The target is an XRE family transcriptional regulator from Bacilli, possibly only one domain of it: MYSKEYSHAAIIAQNIKKYLSENKMLQKELAERVGIAPSTMTDYLKLRSRPSHGVIQKMADVFGVAKSDIDTTYKIEETQSLETMIDSASLFEEVKIDEEDRVAIKDLIRVYFLNKHQ

The binder is an antibody Fv, a VH and a VL, each numbered sequentially along its own chain, and it starts as: VH: QVQLLQSGAELVRPGASVTLSCKASGYTFTSSRIHWVKQTPVRGLDWIGAFNIADGFMASNQKVKGRAILTADKSSSTAYMELRSLTSEDSAVYYCTRDDADADFEVWGTGTTVTVSS VL: DVLMTQTPLSLPVSLGGQASISCRSSQSLLDLDGDDELEWYLQKPGQSPKLLIYKASNRFSGVPDRFSGSGSGTDFTLKISRVETEDLGVYYCFQDEHPVATFGGGTKLEIK

Structure prediction before any mutation:
């Protein structure tokens, strides 16, 4: 079993390699554009270290992608929208929720948020 | 000069734990990673894992299944590997080695023989 | 894991002769910069391993020019010309281009 940090580093390294290939970019070129040593880039790709959040952001800027495309663990912060949670709900306090209920609940929530900043 | 000095031979019983030490000198300890390599006559050299001194990042081989705990004490420039739940399959010589930006394993420790015997 | 297969397992040679050791990897070791991330180590009897070759063909500092590495991708060779007694021991190839880092099974160089 790999540690949680090792698995996280592996995901990041795999995505960096993916974007290097898609952009036909050398790993030393990415290192230069991000402002890190070529040896530091090698460390990230060989799972000897994990890039910081700031370094990941710079790589994302270079590739023209989001930070969450490189480090998919930031997609955990992608909260389930309240709409998605309501769409998947089947029970509330032992009462079955049908599609008409979901529409009504969504409308109540919309009214709440429309009035919240008044 | 760069040196890695390892602790002396260990004779331990099955089911026990052992902690091996690797004292570094002649370079900036906190700027490096310490790797651990197992050697047996049958399988030769097997990479066990690595510990990044600067950020505490640990990687380990799936074969040890979380039984290896890699740490370091910055104040004494010493890396440690604790290997738990020992079996006869853990009888081996264990090396520590430092990776370097130019090549992976330029400097090796002296090795520690671990014998697991009932 | 990347499998590293060395041949031969044992290689008897005459002093002054030439030795050739093969290492094959189950996946390409070529990185995106075009470098082959393969290393060769020698472990002499009773000693720790020592680095000989890095990036498939570059001799490490202090390594005699009798040692030469070649190959690319998945197929690599270490050649030793004019074998001397100090060259005896076990030779390992090594990769860490792909996690988890792996060694070859070793090739024992010995005198006939």

Every structure and every verdict on binding here is computed; nothing has been measured in an experiment.

What happens if a negative charge in the first CDR loop of VL gives way to a greasy, branched side chain? The mutation is D33V in VL. The starting design has no trustworthy modelled placement on the target, so we cannot say what D33 touches. The mutant ranks worse, and the starting design remains the working design. V33 has no reliable placement either, so the contacts cannot explain the drop. All we can say is that valine gives up aspartate's charge and hydrogen-bonding ability.

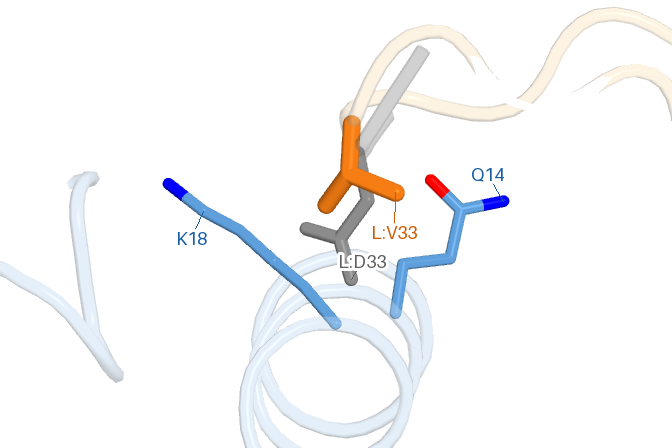
VL D33V, with the old side chain in gray, the new one in orange and target residues Q14 and K18 in blue; the old binder is laid onto the new pose. Each close-up shows one of several predicted models, with close polar atoms joined by dashes; the text follows the consensus of the predictions, so the two can differ.

Now turn to VH, and its first CDR loop. Would an aromatic ring do better than a long positive chain at position 33? The mutation is R33Y, and again the model gives no dependable contacts for the old residue. Predicted affinity is lower, so R33 stays. Y33 has no reliable placement of its own. Tyrosine lacks arginine's positive charge, which may matter, but no contact is there to confirm it.

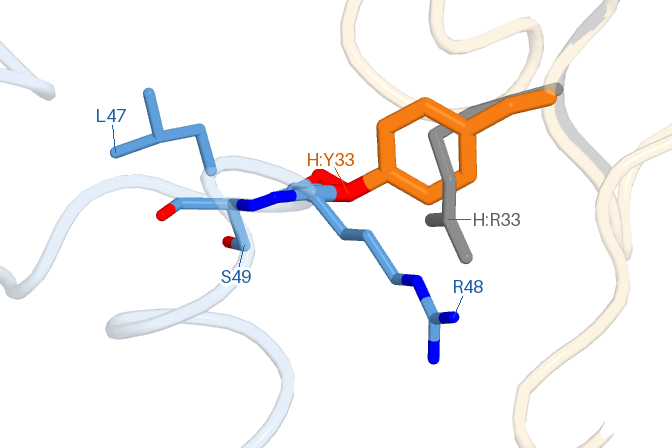
VH R33Y near target residues L47, R48 and S49, with the old binder laid onto the new pose.

Can one extra carbon matter when the charge is unchanged? In the second CDR loop of VH, D55E lengthens an acidic side chain and does nothing else. What D55 touches is still unknown at this stage. The mutation is expected to hurt, and the working design is kept. With no settled pose before or after, the contacts leave the result unexplained; the difference in length is the only chemical clue.

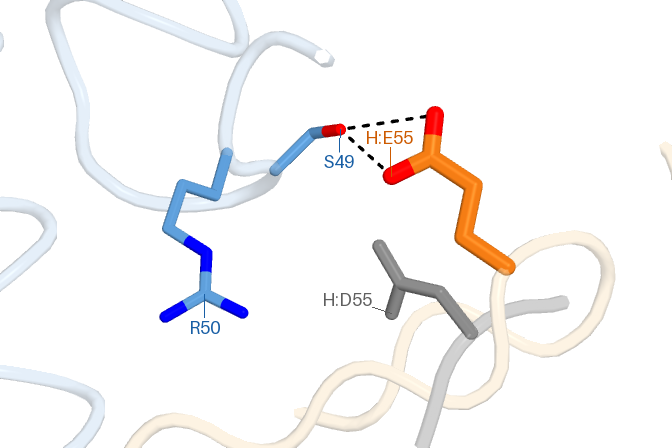
VH D55E near target residues S49 and R50.

Back to the first loop of VL: what if a flexible greasy residue becomes a flat aromatic one? The mutation is L32F, and L32 has no contacts we can trust. This one ranks better and becomes the working design. The model now settles on a pose, in which F32 lies against the target's K17, L20, S21 and Q27 while its backbone hydrogen-bonds to Q27. A likely reason is that the larger ring covers more of this surface than leucine could.

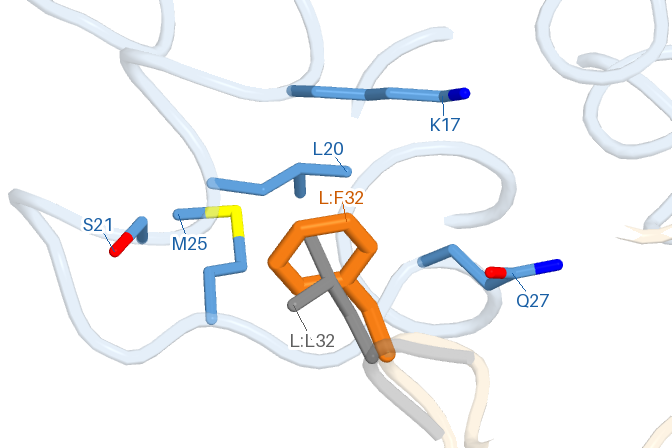
VL L32F near target residues K17, L20, S21, M25 and Q27.

With a pose in hand, we can return to VH position 33 and ask a finer question: if the positive charge stays, does it matter which residue carries it? The mutation is R33K. In the working design R33 forms a salt bridge with the target's D43 and rests against R48, whose like charge is close by. The modelled interaction gets much stronger, and K33 is carried forward. Lysine keeps the salt bridge to D43 and makes contact with both D43 and R48. Elsewhere, VH H35 now touches R48, and VL D96 forms a salt bridge with K46. Perhaps the slimmer lysine serves D43 with less repulsion from R48.

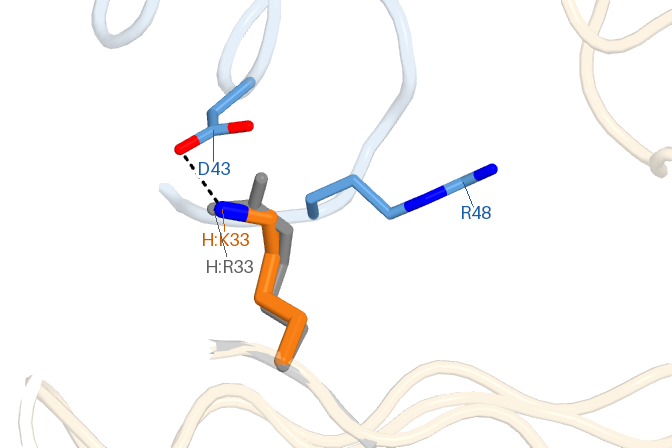
VH R33K near target residues D43 and R48.

Is the ring at VL position 32 still needed now that the rest of the interface has improved? F32L puts the leucine back. F32 covers K17, L20, S21 and Q27, and its backbone holds a hydrogen bond to Q27. The reversal ranks worse, so F32 stays. L32 keeps the backbone bond and most of the neighbors but loses S21. The smaller, non-aromatic side chain probably fills the site less well.

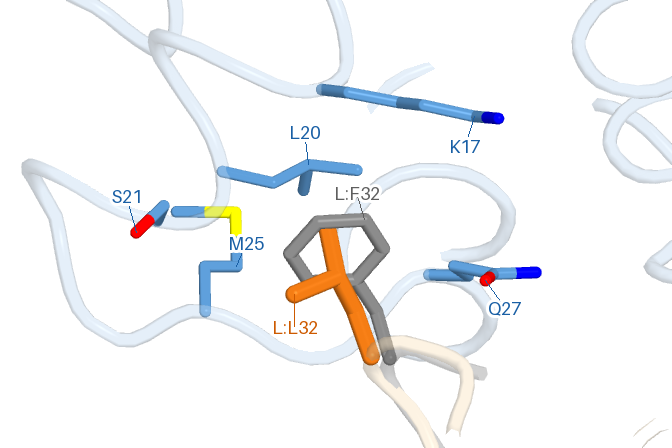
VL F32L near target residues K17, L20, S21, M25 and Q27.

Next door is D33, which can now be seen at work: its side chain hydrogen-bonds to the backbone of Q27 and K28 and rests against both. Could a longer acid do the same job? The mutation is D33E in VL. It is expected to hurt badly, and the working design is unchanged. E33 still bonds to the backbone of Q27, but the bond to K28 is gone, and it touches L26 instead. Further away, VL E97 gains a salt bridge with K17 and VL P99 meets Y6, while VH F57 loses Y6 and L47, and VL D31 loses Q27. The extra length probably carries the acid past the place where aspartate reaches both backbone partners.

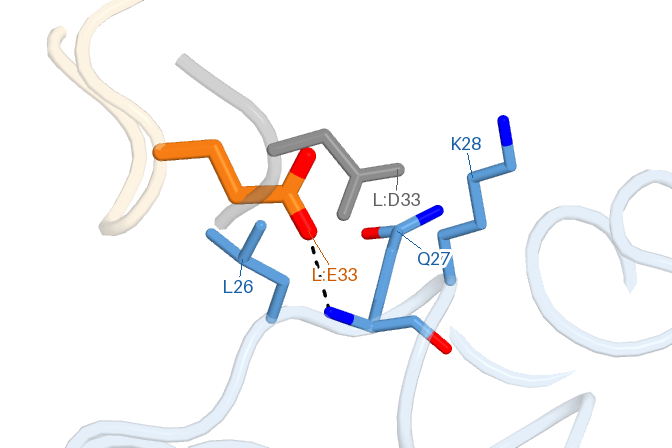
VL D33E near target residues L26, Q27 and K28.

Can a residue matter without touching the target? L29 sits in the same VL loop and has no lasting contact with it. The mutation is L29V, a trim from one greasy side chain to a smaller one. It ranks better, and V29 joins the working design. V29 makes no contact either, yet others shift: VH W47 now rests against R48, and the backbones of VL D96 and P99 hydrogen-bond to K46 and R48. In exchange, VH H35 loses its contact with R48 and VH D99 its salt bridge to the same residue. Nothing here shows directly why valine helps; an indirect effect on the loop is possible.

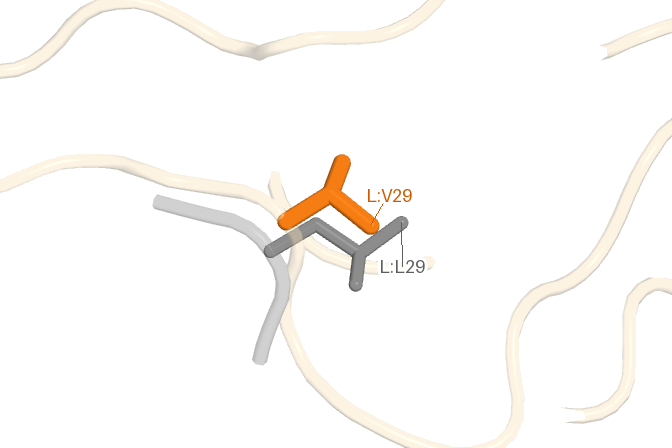
VL L29V, a position with no target residue close enough to draw.

If leucine is a poor stand-in for F32, what about a polar chain? The mutation is F32Q in VL, and F32 still lies against K17, L20, S21 and Q27 with its backbone bonded to Q27. Predicted affinity is far lower, and F32 is kept. Q32 touches only L20, and the backbone bond disappears. VH D99 and D104 pick up salt bridges with R48, but VH W47 loses R48, VL D31 loses Q27, and VL D96 loses its backbone bond to K46. Glutamine has neither the ring nor the greasy surface, which probably leaves this site poorly covered.

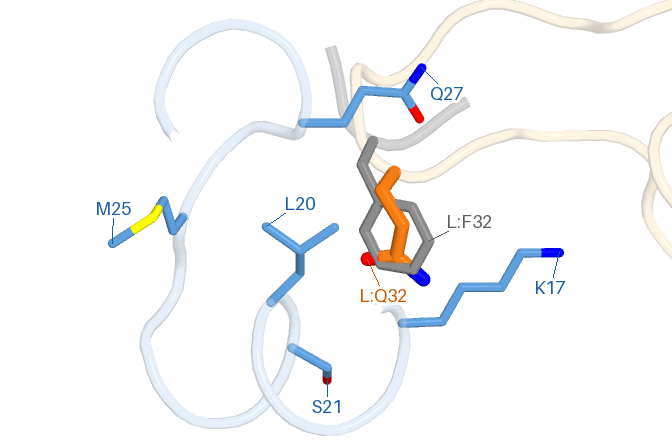
VL F32Q near target residues K17, L20, S21, M25 and Q27.

What if three positions change in one round? The set is F57I in VH with F32L/P99R in VL. F57, in the second CDR loop, spreads over E5, Y6, A9, L47, R48, S49 and R50. F32 has the contacts we have just seen. P99, in the third loop, touches L47, and its backbone bonds to R48. Together the changes rank far worse, and none is kept. The whole pose shifts: I57 reaches only S49 and L32 only K17, while R99 keeps the old contacts and adds a hydrogen bond to the backbone of L47. VH N52 and D55 lose their bonds to R48 and S49. Losing two aromatic rings is a plausible cause, but the round cannot divide the blame.

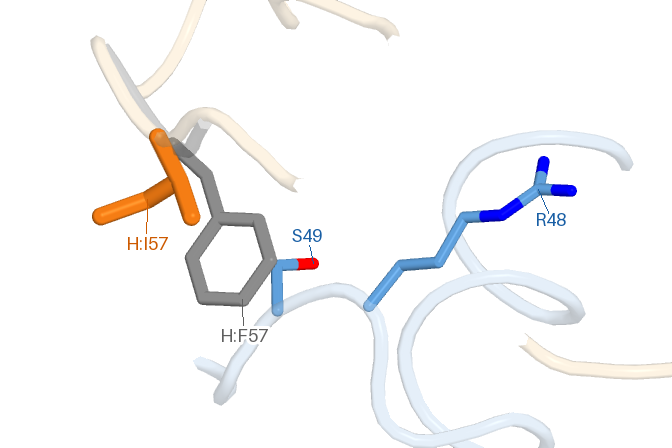
VH F57I, one of the three mutations, near target residues R48 and S49, with the old binder laid onto the new pose.

How much does the acid at VL position 96 contribute? This third-loop residue forms a salt bridge with R48, and its backbone hydrogen-bonds to K46. D96G removes the side chain altogether. The modelled interaction gets much weaker, so D96 stays. G96 still offers a backbone bond, now to R48, but it has no charge to give. VH F57 also loses Y6 and L47, and VH N52 its bond to the backbone of R48. The missing negative charge beside K46 and R48 is the likeliest reason.

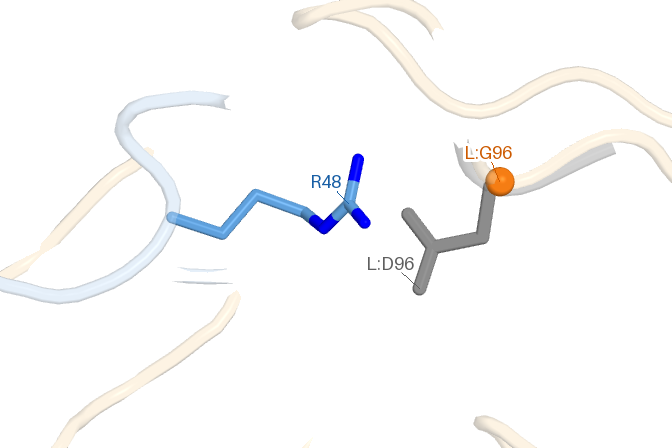
VL D96G near target residue R48, with the old binder laid onto the new pose.

Does a greasy residue that faces no target residue need to be greasy? L30, in the first VL loop, has no steady contact with the target, and L30Q makes it polar. The two versions rank about the same, and L30 is retained. Q30 makes no steady contact either, which fits the flat result.

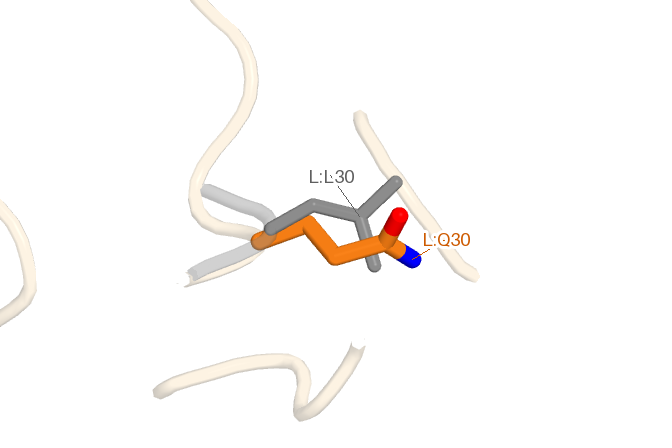
VL L30Q, a position with no target residue close enough to draw.

Another round of three: G56D in VH with D31N/E97W in VL. G56, in the second loop, has no steady contact; D31, in the first, rests against Q27; E97, in the third, only grazes K46. What does the combination do? It ranks better, and all three mutations enter the working design. W97 now lies against L45 and K46, N31 still rests against Q27, and D56 touches nothing steadily. VH Q62 gives up its contact with Y2. The broad new tryptophan surface is the most visible gain, though no single mutation can be given the credit.

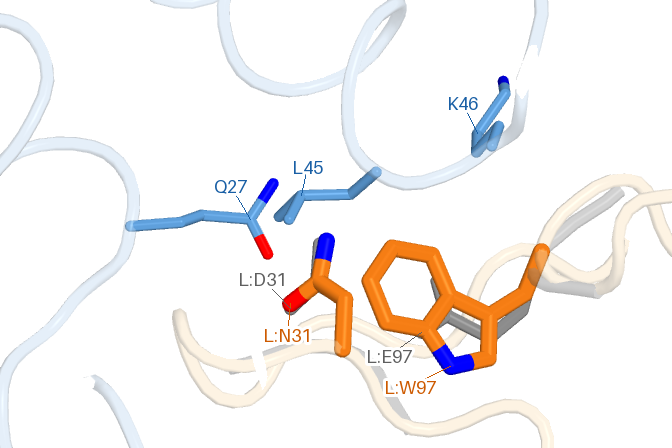
VL E97W and D31N near target residues Q27, L45 and K46.

Would an even larger ring suit position 32? Here F32W arrives with D33E and D96N, all in VL. F32 has its usual four neighbors and its backbone bond to Q27; D33 bonds to the backbone of Q27 and K28; D96 forms salt bridges with both K46 and R48. The trio is expected to hurt badly, and the working design stands. The model no longer finds a dependable pose, so no new contacts can be read. D33E ranked far worse alone, and D96N removes a charge, so the tryptophan cannot be judged separately.

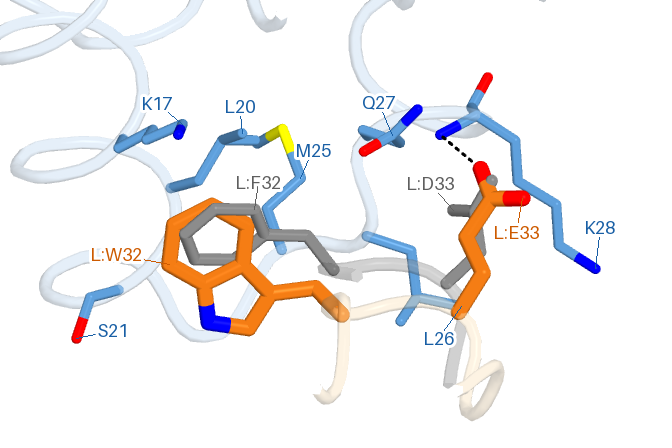
VL F32W and D33E near target residues K17, L20, S21, M25, L26, Q27 and K28.

And if the ring stays but gains a hydroxyl? F32Y in VL tests that against the same contacts with K17, L20, S21 and Q27. Predicted affinity is essentially unchanged, and F32 remains. Y32 keeps the backbone bond and every neighbor except S21, while VH Q62 regains Y2. The shared aromatic ring probably explains why the two are so close.

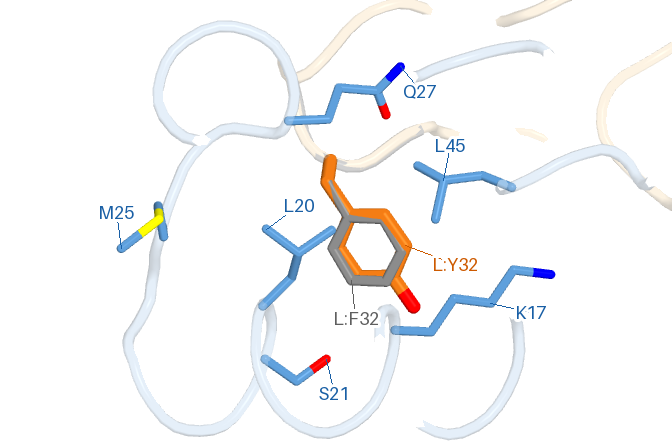
VL F32Y near target residues K17, L20, S21, M25, Q27 and L45.

Finally, is every salt bridge worth having? D104, in the third VH loop, pairs with the target's K46, and D104I swaps that charge for a greasy side chain. The ranking barely moves, and D104 is kept. I104 has no steady contact, so the salt bridge is lost at little predicted cost. VL D96 also pairs with K46, which may make D104 partly redundant.

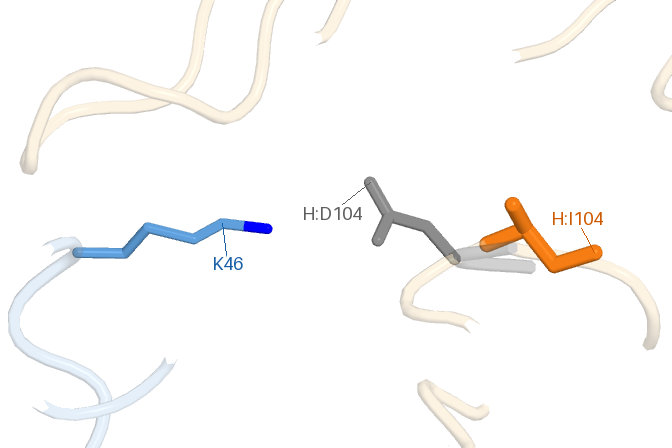
VH D104I near target residue K46.

So the overall best is the working design as it now stands, with R33K/G56D in VH and L29V/D31N/L32F/E97W in VL. It ranks far better than the start, and its modelled pose is a confident one: VH: QVQLLQSGAELVRPGASVTLSCKASGYTFTSSKIHWVKQTPVRGLDWIGAFNIADDFMASNQKVKGRAILTADKSSSTAYMELRSLTSEDSAVYYCTRDDADADFEVWGTGTTVTVSS VL: DVLMTQTPLSLPVSLGGQASISCRSSQSVLNFDGDDELEWYLQKPGQSPKLLIYKASNRFSGVPDRFSGSGSGTDFTLKISRVETEDLGVYYCFQDWHPVATFGGGTKLEIK

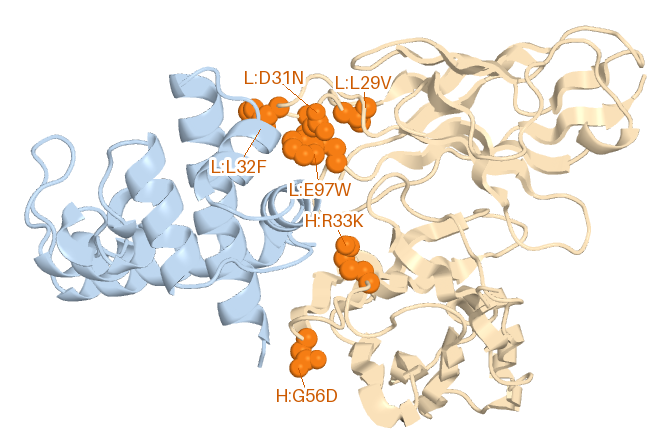
The whole final complex, with the target in pale blue, the binder in pale orange and the side chains that differ from the start as orange spheres.

What, then, does this target want from a binder? At VL 32 the predictions favor an aromatic ring, phenylalanine or tyrosine, over K17, L20 and Q27; leucine is weaker and glutamine much weaker, while tryptophan was only tried in company. At VL 33 they favor aspartate, short enough to reach the backbone of both Q27 and K28, and not glutamate. At VL 96 they favor an acid facing K46 and R48; glycine is costly. At VH 33 they favor lysine, which pairs with D43 beside R48, over arginine; tyrosine fared worse than arginine, though before any pose had settled.

Other lessons are less certain. A large aromatic at VH 57 and tryptophan at VL 97 both cover plenty of target surface, but each was changed only alongside other mutations. VH D55 hydrogen-bonds to S49 in the final model, and its one replacement, glutamate, ranked worse before there was a pose to explain it. VL 29 favors valine for reasons the contacts do not show, while VL 30 and VH 104 tolerate the changes tried. What to avoid, by these predictions, is shrinking or replacing the ring at VL 32 with a non-aromatic chain, lengthening the acid at VL 33, or stripping the charge from VL 96.